Substitutions in a minibinder against XerC

The target is the bacterial tyrosine recombinase XerC.

Target sequence: MFQSFGGERMKQAKVLSSEELKRVMAICASMQNGKRNRLMLMLSHYAGMRVGEIASLKWADVLDREHKPKAMFYLKAENTKAKEARQVHLNAKLQKELSTYWAQLDRWRAPDRPVIESQKGGHFTANSMVQAFARVFDAAGIEDASSHSGRRWFITRMAHAGISPKVIMELAGHKQLTTTQRYIDVSDEQKRSAVEVL

Starting binder sequence: HLTPKERRRRNLEESLDALLALLERADEPDSPFTEADKATFARLFVATLIDFEEHDDGNPPAEAIFTDAQVEELHRQVMAEYRRVQ

Backbone model:
């Protein structure tokens, strides 16, 4: 039926195992800015967010008026190809971490401040966040991991858990690529349930 | 005329779309596909989505999963299979 691709193995950036992700999270506790770096890792792995999205994320995006974590929010489309804001779903683990981290900020709590702040205050650039990921993975002794590893883990874990490819595509922000069957939309409940397998 | 980069992106997009359709067809009661076929489509779907993600506009550069030649071959094989089960 289908021929295998040539004799060359596909090159891959690393997809962390569950044990490796636990180890990276634990190493964060021994690092400067450990709680911030843990939350950064959780946003990339459990919500599938890109570095630019994490760098620009504000508390008002993820907390409601009562300062409780949202189950879902919208990111503005920065790419001219996108016609709708992309949805991000926050699973129970991530909601808890956001709530706990917000409570620990004390007098630095403000809706317009970045969720992930640099040491000098203010938001990261995409490039400086790439370096923050690299430092965390280096500290954990994990080779070939990068700021891309979280979205790879997000996609791969859901696929292995049997989540529908359409659901995965929409959670990854590619709603346009799923329009070949426009009569059947992925529901918000399907997306909310999918991220709970993470 | 598409540049090589634009052609690569278009080929990945078309391959993703076709792989989704093949996976949906594979789940139908009268599917012509084996479990091995489904596993192959699912593996290719994940690899293709990851490659597409890492070359999407706005992301930092990353090492490609597929070479340009592999993208061309992927596209050719996936589109041929998609058309056959239409």
């Amino acid at each position: 039926m289908f021929q295998s691709f040539g004799g060359e193995r596909m090159k891959q950036a690393k997809v962390l195992s569950s044990e490796e992700l636990k180890r990276v999270m634990a190493i964060c506790a021994s690092m400067q800015n450990g709680k911030r770096n843990r939350l950064m890792l959780m946003l990339s792995h459990y919500a599938g967010m890109r570095v630019g999205e994490i760098a620009s994320l504000k508390w008002a995006d993820v907390l409601d008026r009562e300062h409780k974590p949202k189950a879902m929010f919208y990111l503005k489309a920065e790419n001219t190809k996108a016609k709708e804001a992309r949805q991000v779903h926050l699973n129970a683990k991530l909601q808890k971490e956001l709530s706990t981290y917000w409570a620990q900020l004390d007098r630095w709590r403000a809706p317009d401040r970045p969720v992930i702040e640099s040491q000098k205050g203010g938001h990261f650039t995409a490039n400086s966040m790439v370096q923050a990921f690299a430092r965390v993975f280096d500290a954990a002794g994990i080779e070939d991991a990068s700021s891309h590893s979280g979205r790879r883990w997000f996609i791969t874990r859901m696929a292995h858990a049997g989540i529908s490819p359409k659901v995965i595509m929409e959670l990854a922000g590619h709603k346009q690529l799923t329009t070949t069957q426009r009569y059947i939309d992925v529901s918000d409940e399907q997306k909310r349930s999918a991220v709970e397998v993470l | 005329h598409l540049t090589p980069k634009e052609r690569r992106r278009r080929n990945l997009e078309e391959s993703l779309d076709a792989l989704l359709a093949l996976l949906e067809r594979a789940d139908e009661p009268d599917s012509p596909f084996t479990e091995a076929d489904k596993a192959t489509f699912a593996r290719l779907f994940v690899a293709t989505l990851i490659d597409f993600e890492e070359h999407d506009d706005g992301n930092p550069p990353a090492e490609a999963i597929f070479t340009d030649a592999q993208v061309e071959e992927l596209h050719r094989q996936v589109m041929a299979e998609y058309r056959r089960v239409q």

All structures and outcomes here come from computational prediction, with nothing measured in a lab.

The first mutant changes the binder's asparagine 59 to valine, and it ranks higher than the start. Asn59, in a loop, has no steady partner, whereas valine rests against the target's His148. The neighboring Pro60 loses its target contacts, and binder Ala62 gains a backbone hydrogen bond to target Lys11. A small nonpolar group against the histidine ring may help seat the loop. This mutant becomes the current lead.

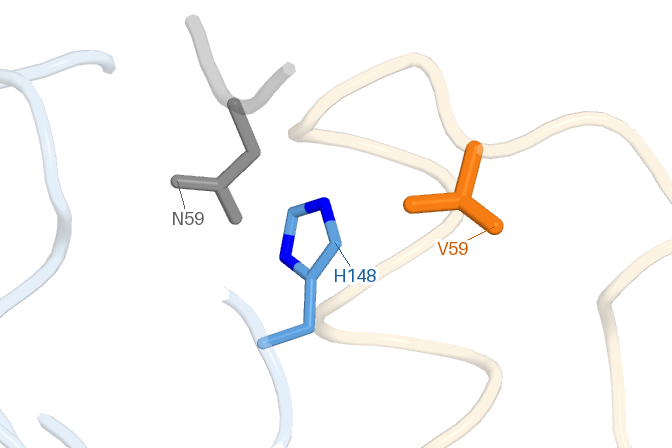
Asparagine 59 to valine beside target His148, with the old side chain gray, the new one orange and the target blue. Here and below, any dashes link polar atoms that lie close in one sampled model; the text counts only contacts that most of the models share.

Changing alanine 42 to methionine and glutamate 53 to lysine, both in helix 2, is predicted to boost binding. Met42 reaches the target's Ala159 and Pro165, a nonpolar surface that alanine left unused. Lys53 trades salt bridges with target Arg50 and Arg151 for a hydrogen bond to the backbone of Gly173. Its positive charge sits close to Arg151, but binder Asp57 now pairs with that arginine and may compensate. Both substitutions are carried forward, their separate effects unknown.

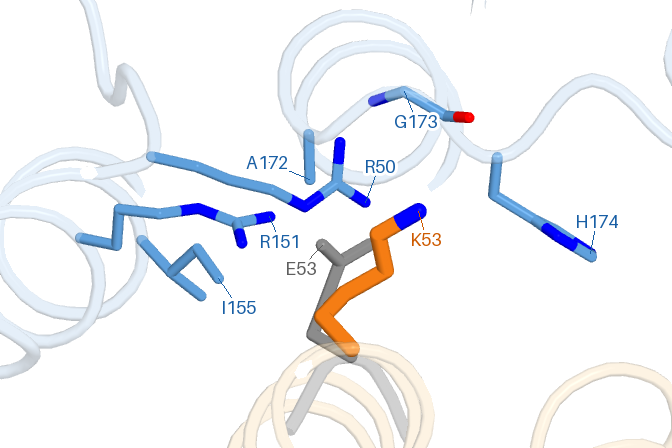
Glutamate 53 to lysine, with target Arg50, Arg151, Gly173 and His174.

The next mutant combines alanine 21 to leucine, arginine 43 to proline, phenylalanine 52 to leucine and isoleucine 65 to asparagine. It ranks better. In the loop, where Ile65 had no steady contact, Asn65 lies against target Met10 and hydrogen bonds to the backbones of Lys11 and Ala13. Leu21 stays off the target, Pro43 gives up a hydrogen bond to the backbone of target Phe5, and Leu52 keeps the contact with target His174. No single substitution can take the credit, and all four enter the current lead.

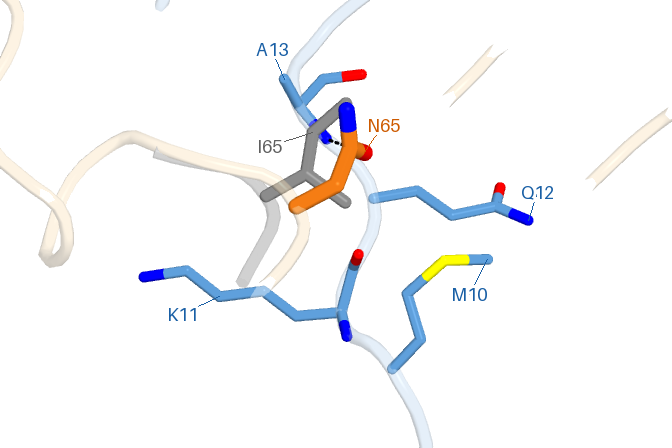
Isoleucine 65 to asparagine, with target Met10, Lys11, Gln12 and Ala13.

With glutamate 24 to methionine and alanine 62 to glutamine, the ranking hardly moves. In helix 1, methionine touches target Ile184 as glutamate did. Loop residue 62 bonds to target Lys11 through its backbone, which glutamine can supply as well as alanine. The current lead stays.

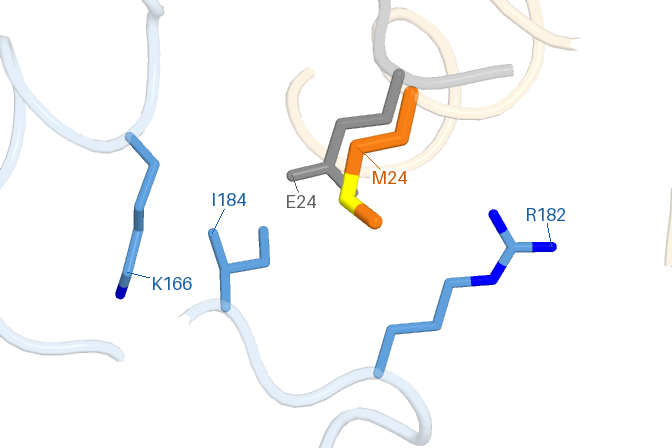
Glutamate 24 to methionine, with target Lys166, Arg182 and Ile184.

A mutant carrying leucine 16 to glycine, leucine 21 to glutamate, glutamate 63 to asparagine and asparagine 65 to isoleucine ranks lower and is dropped. Leu16 sat against the target's Met169 and His174, while glycine only grazes Met169 and may also loosen helix 1. Ile65 keeps touching target Met10 but loses the hydrogen bonds Asn65 made. Glu21 gains a hydrogen bond to target Gln176, and residue 63 remains marginal. Losing Leu16 is a plausible cause, though it is not tested alone.

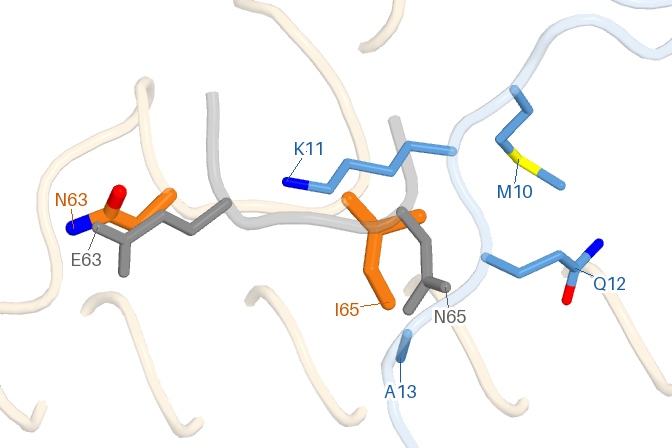
Asparagine 65 to isoleucine and glutamate 63 to asparagine, with target Met10 through Ala13.

Pairing glutamate 24 to aspartate with phenylalanine 45 to methionine gives a design predicted to bind far more weakly. From helix 2, the Phe45 ring spans the target's Pro165 and Met169, but methionine retains only Pro165. Asp24 exchanges contact with target Ile184 for a salt bridge to Arg182. A flexible chain may cover this nonpolar patch less well than a broad ring, although either substitution could contribute. Neither is kept.

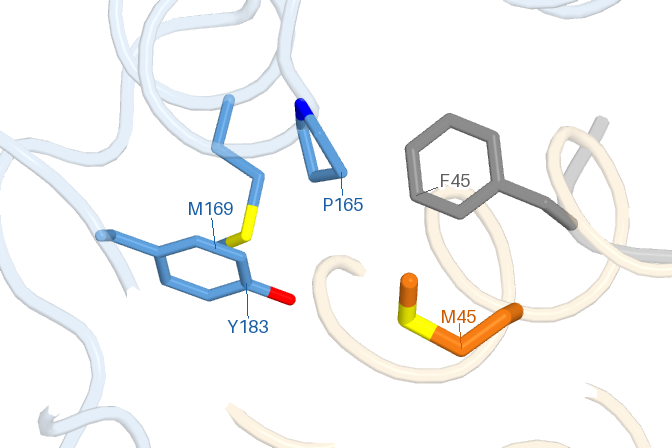
Phenylalanine 45 to methionine, with target Pro165, Met169 and Tyr183.

Helix 2 next takes isoleucine 50 to aspartate, lysine 53 to tyrosine, aspartate 56 to glutamine and aspartate 57 to serine. The mutant ranks far worse and is set aside. In the current lead, Ile50 lies against target Arg152 and Ile155, Lys53 bonds to target Gly173, Asp57 pairs with target Arg50 and Arg151, and Asp56 has no steady partner. The mutant cannot be placed reliably on the target, so its contacts are unknown. Putting charge into a nonpolar contact while removing salt bridges could account for the decline.

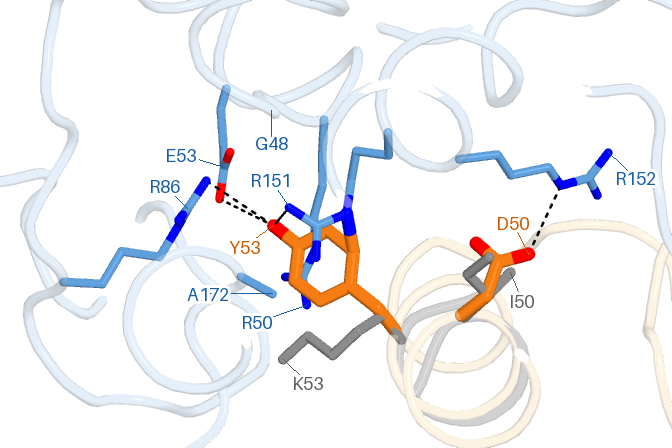
Lysine 53 to tyrosine and isoleucine 50 to aspartate, with target Arg50, Arg151, Arg152 and Ala172.

Together, leucine 23 to isoleucine, threonine 40 to tryptophan, phenylalanine 41 to isoleucine and glutamate 81 to tryptophan are predicted to diminish binding sharply. The binder adopts a different pose. Its residues 40 and 41 leave target Phe2 for the Pro165 region, residue 23 moves the opposite way, and residue 81 stays with target Met1 and Phe2. Perhaps a bulky tryptophan cannot fit where Thr40 sat, but the rearrangement obscures individual effects. The current lead is retained.

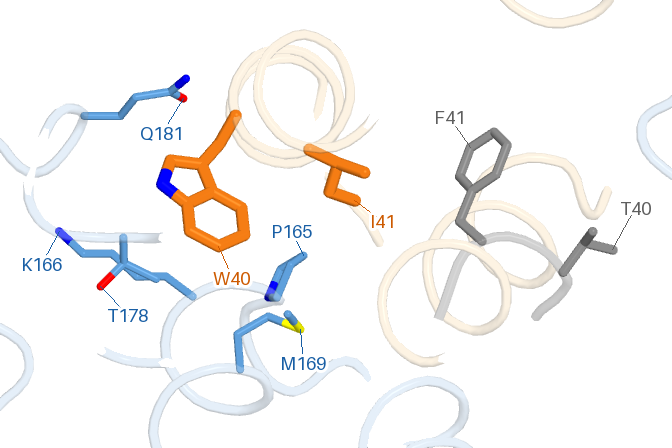
Threonine 40 to tryptophan and phenylalanine 41 to isoleucine, with target Pro165, Lys166, Met169 and Thr178.

On its own, glutamate 54 to tryptophan in helix 2 ranks much lower and is discarded. Glu54 touches the target's His148 and Arg152 and forms a salt bridge with the arginine. Tryptophan still touches both, reaches target Ala13 and bonds to the His148 backbone, but the salt bridge is gone. Binder Ala62 and Asn65 also lose hydrogen bonds to target Lys11 and Ala13, respectively. The added surface apparently cannot repay the missing charge and the disturbed loop.

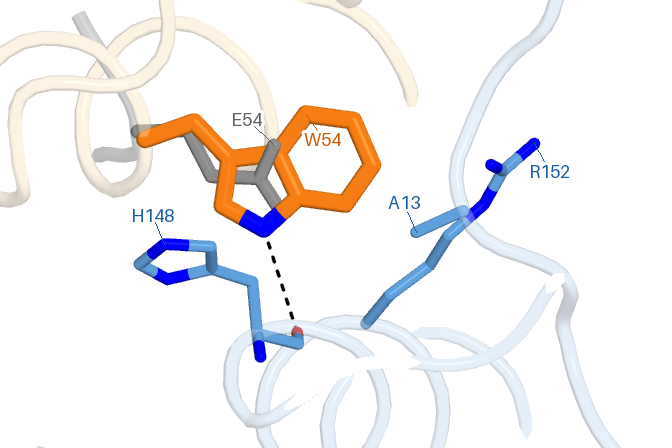
Glutamate 54 to tryptophan, with target Ala13, His148 and Arg152.

Combining phenylalanine 41 to methionine, lysine 53 to valine, asparagine 65 to isoleucine and glutamate 73 to alanine leaves predicted binding about the same. Met41 holds target Phe2 but releases Met1, Val53 only brushes the area around target Arg151, and Ile65 and Ala73 have no steady partners. The contacts do not explain why these losses cost so little. The current lead is unchanged.

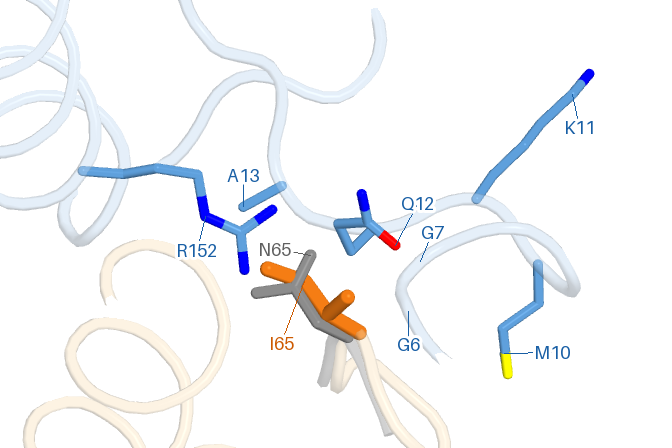
Asparagine 65 to isoleucine, with target Met10 through Ala13 and Arg152.

Arginine 9 to alanine, phenylalanine 45 to aspartate, isoleucine 50 to valine and glutamine 77 to methionine yield a mutant that ranks far lower. The pose shifts, with Asp45 leaving the target's Pro165 and Met169 for Phe2. Val50 keeps target Ile155 but loses Arg152, Met77 moves from target Phe2 to Met1 and Phe5, and binder residue 9 stays out of contact. A carboxylate is poorly suited to the nonpolar patch that Phe45 covered, making it a likely contributor. None of these is carried forward.

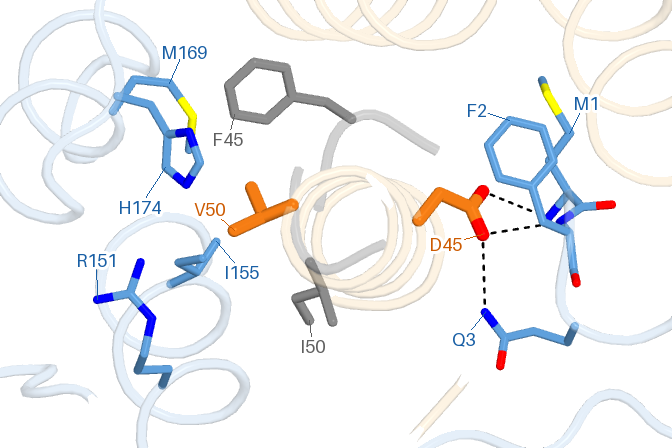
Isoleucine 50 to valine and phenylalanine 45 to aspartate, with target Phe2, Ile155, Met169 and His174.

With glutamate 24 to alanine and phenylalanine 45 to tryptophan, the binder is predicted to bind more weakly. Ala24 lets go of target Ile184. Trp45 keeps the target's Pro165 and Met169 and adds Ile168, yet binder Met42 and Leu49 lose their contacts with target Ala159 and Met169, respectively. The larger ring may displace its neighbors, though the alanine could matter too. The current lead stands.

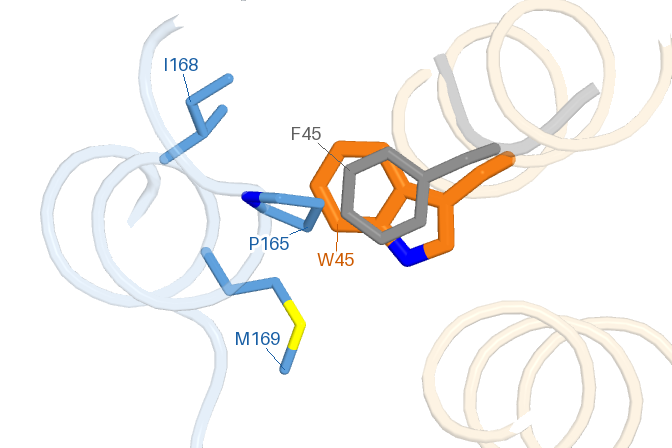
Phenylalanine 45 to tryptophan, with target Pro165, Ile168 and Met169.

The single substitution lysine 53 to glutamine ranks about level with the current lead and is not adopted. Glutamine removes the positive charge beside target Arg151 and hydrogen bonds to both that residue and target Arg50, while giving up the bond to Gly173. These changes may offset each other, or the position may simply be tolerant.

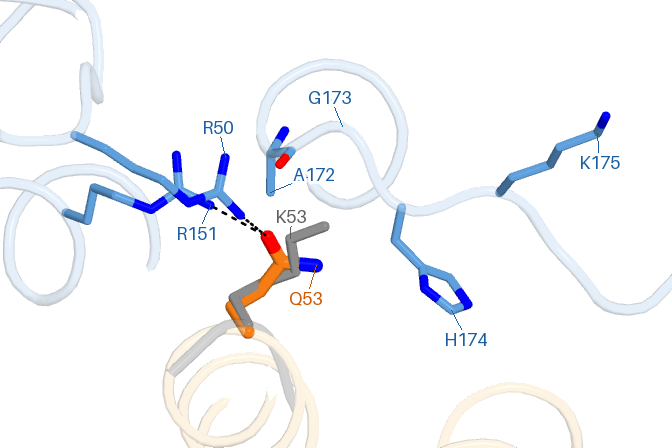
Lysine 53 to glutamine, with target Arg50, Arg151 and Gly173.

Shortening glutamate 13 to aspartate in helix 1 makes little difference to predicted binding. Glutamate lies against the target's His174 and Leu177, while aspartate hydrogen bonds to the histidine and still touches the leucine. Keeping the same charge and partners probably explains the tie. Glu13 remains in the current lead.

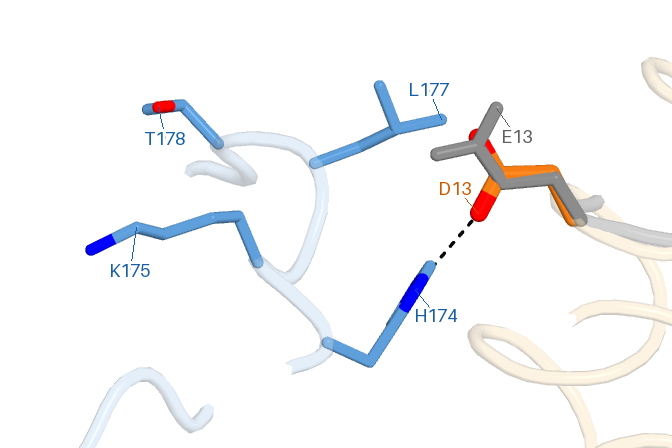
Glutamate 13 to aspartate, with target His174 and Leu177.

Threonine 40 to isoleucine with phenylalanine 41 to leucine ranks much the same as the current lead, which is kept. Residue 40 still meets target Phe2, and residue 41 still meets target Met1 and Phe2. Medium-sized nonpolar side chains seem sufficient on this part of helix 2, with no need for an aromatic ring.

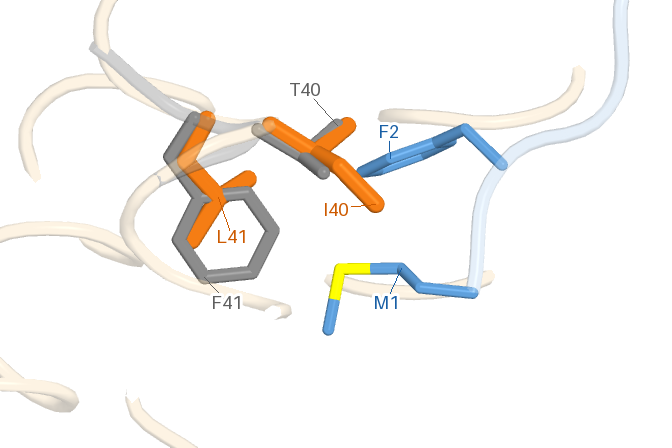
Phenylalanine 41 to leucine and threonine 40 to isoleucine, with target Met1 and Phe2.

Another mutant brings together lysine 53 to valine, valine 59 to alanine, alanine 62 to glutamate and asparagine 65 to isoleucine. Its rank is essentially unchanged, and it is not taken forward. Val53 makes only glancing contacts, and Glu62 loses the bond to target Lys11. Ala59 still touches target His148, and Ile65 rests on target Met10 and Ala13 without hydrogen bonding. This suggests that the loop's hydrogen bonds are dispensable in this combination.

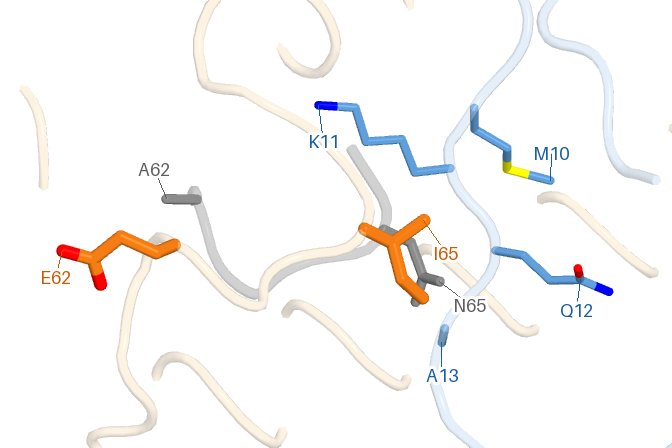
Asparagine 65 to isoleucine and alanine 62 to glutamate, with target Met10 through Ala13.

Changing aspartate 56 to tryptophan, alanine 64 to tryptophan, asparagine 65 to leucine and glutamate 81 to tyrosine is predicted to diminish binding greatly. The binder docks differently, and neither tryptophan finds a steady partner at positions that had little or no contact before. Leu65 and Tyr81 only skim the target's Met10 and Met1, respectively, where their predecessors sat closely. The added bulk may disfavor the original pose, but no one substitution can be blamed. All are dropped.

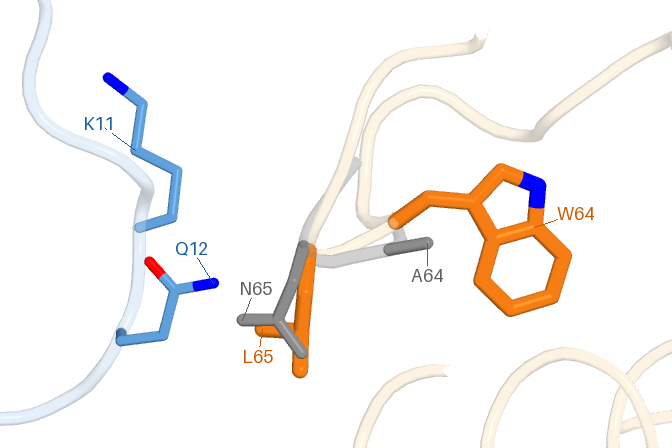
Asparagine 65 to leucine and alanine 64 to tryptophan, with target Lys11 and Gln12.

Arginine 25 to asparagine with glutamine 77 to methionine ranks on a par with the current lead. Residue 25 has no steady target contact in either form. In helix 3, Met77 keeps target Phe2 and adds Phe5, while binder Phe41 and Asn65 lose their packing against target Met1 and Met10, respectively. Gains and losses may cancel, and neither substitution is kept.

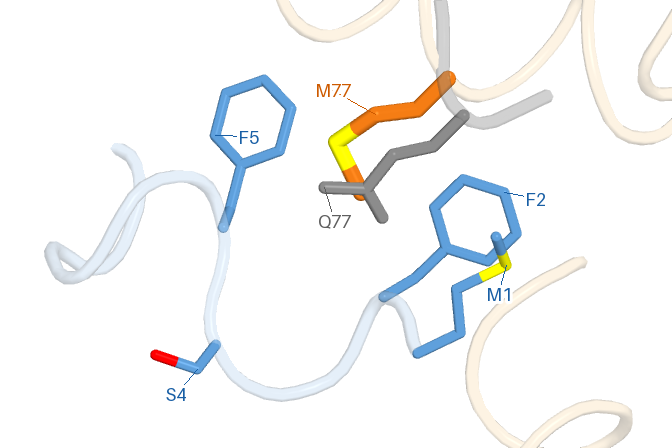
Glutamine 77 to methionine, with target Met1, Phe2, Ser4 and Phe5.

The best design overall is the third mutant, which is predicted to bind far more tightly than the start and has a confidently modelled interface. Its substitutions give it Leu21, Met42, Pro43, Leu52, Lys53, Val59 and Asn65.

Final binder sequence: HLTPKERRRRNLEESLDALLLLLERADEPDSPFTEADKATFMPLFVATLIDLKEHDDGVPPAEANFTDAQVEELHRQVMAEYRRVQ

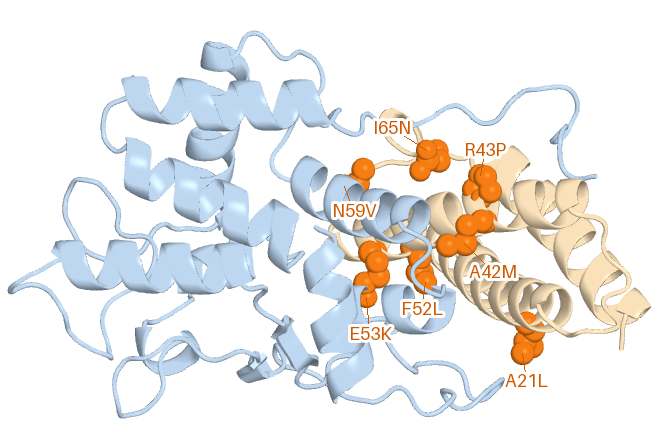
The final complex, with the target pale blue, the binder pale orange and side chains that differ from the start as orange spheres.

The predictions favor a binder that covers the target's Pro165 and Met169 region with nonpolar side chains, here Leu16, Leu20, Met42, Phe45 and Leu49, with Ile50 alongside on target Ile155. Phenylalanine looks best at position 45, since mutants with methionine, aspartate or tryptophan there all rank lower, although each carries other substitutions. The target's Met1, Phe2 and Phe5 form another nonpolar patch, met by binder residues 40, 41, 44 and 66 and by helix 3. Moderate swaps at 40, 41 and 77 are tolerated.

Near the target's Arg50, Arg151 and Arg152, the predictions favor acidic binder residues, most directly Glu54 and less certainly Asp57. They also favor a small nonpolar residue at binder position 59 against target Hisis148. Position 53 accommodates lysine, glutamine or valine, and position 65 can accommodate asparagine or isoleucine. The changes to avoid are tryptophan at 54 and, judging from combined substitutions, glycine at 16, negative charge at 45 or 50, and several bulky aromatics added at once.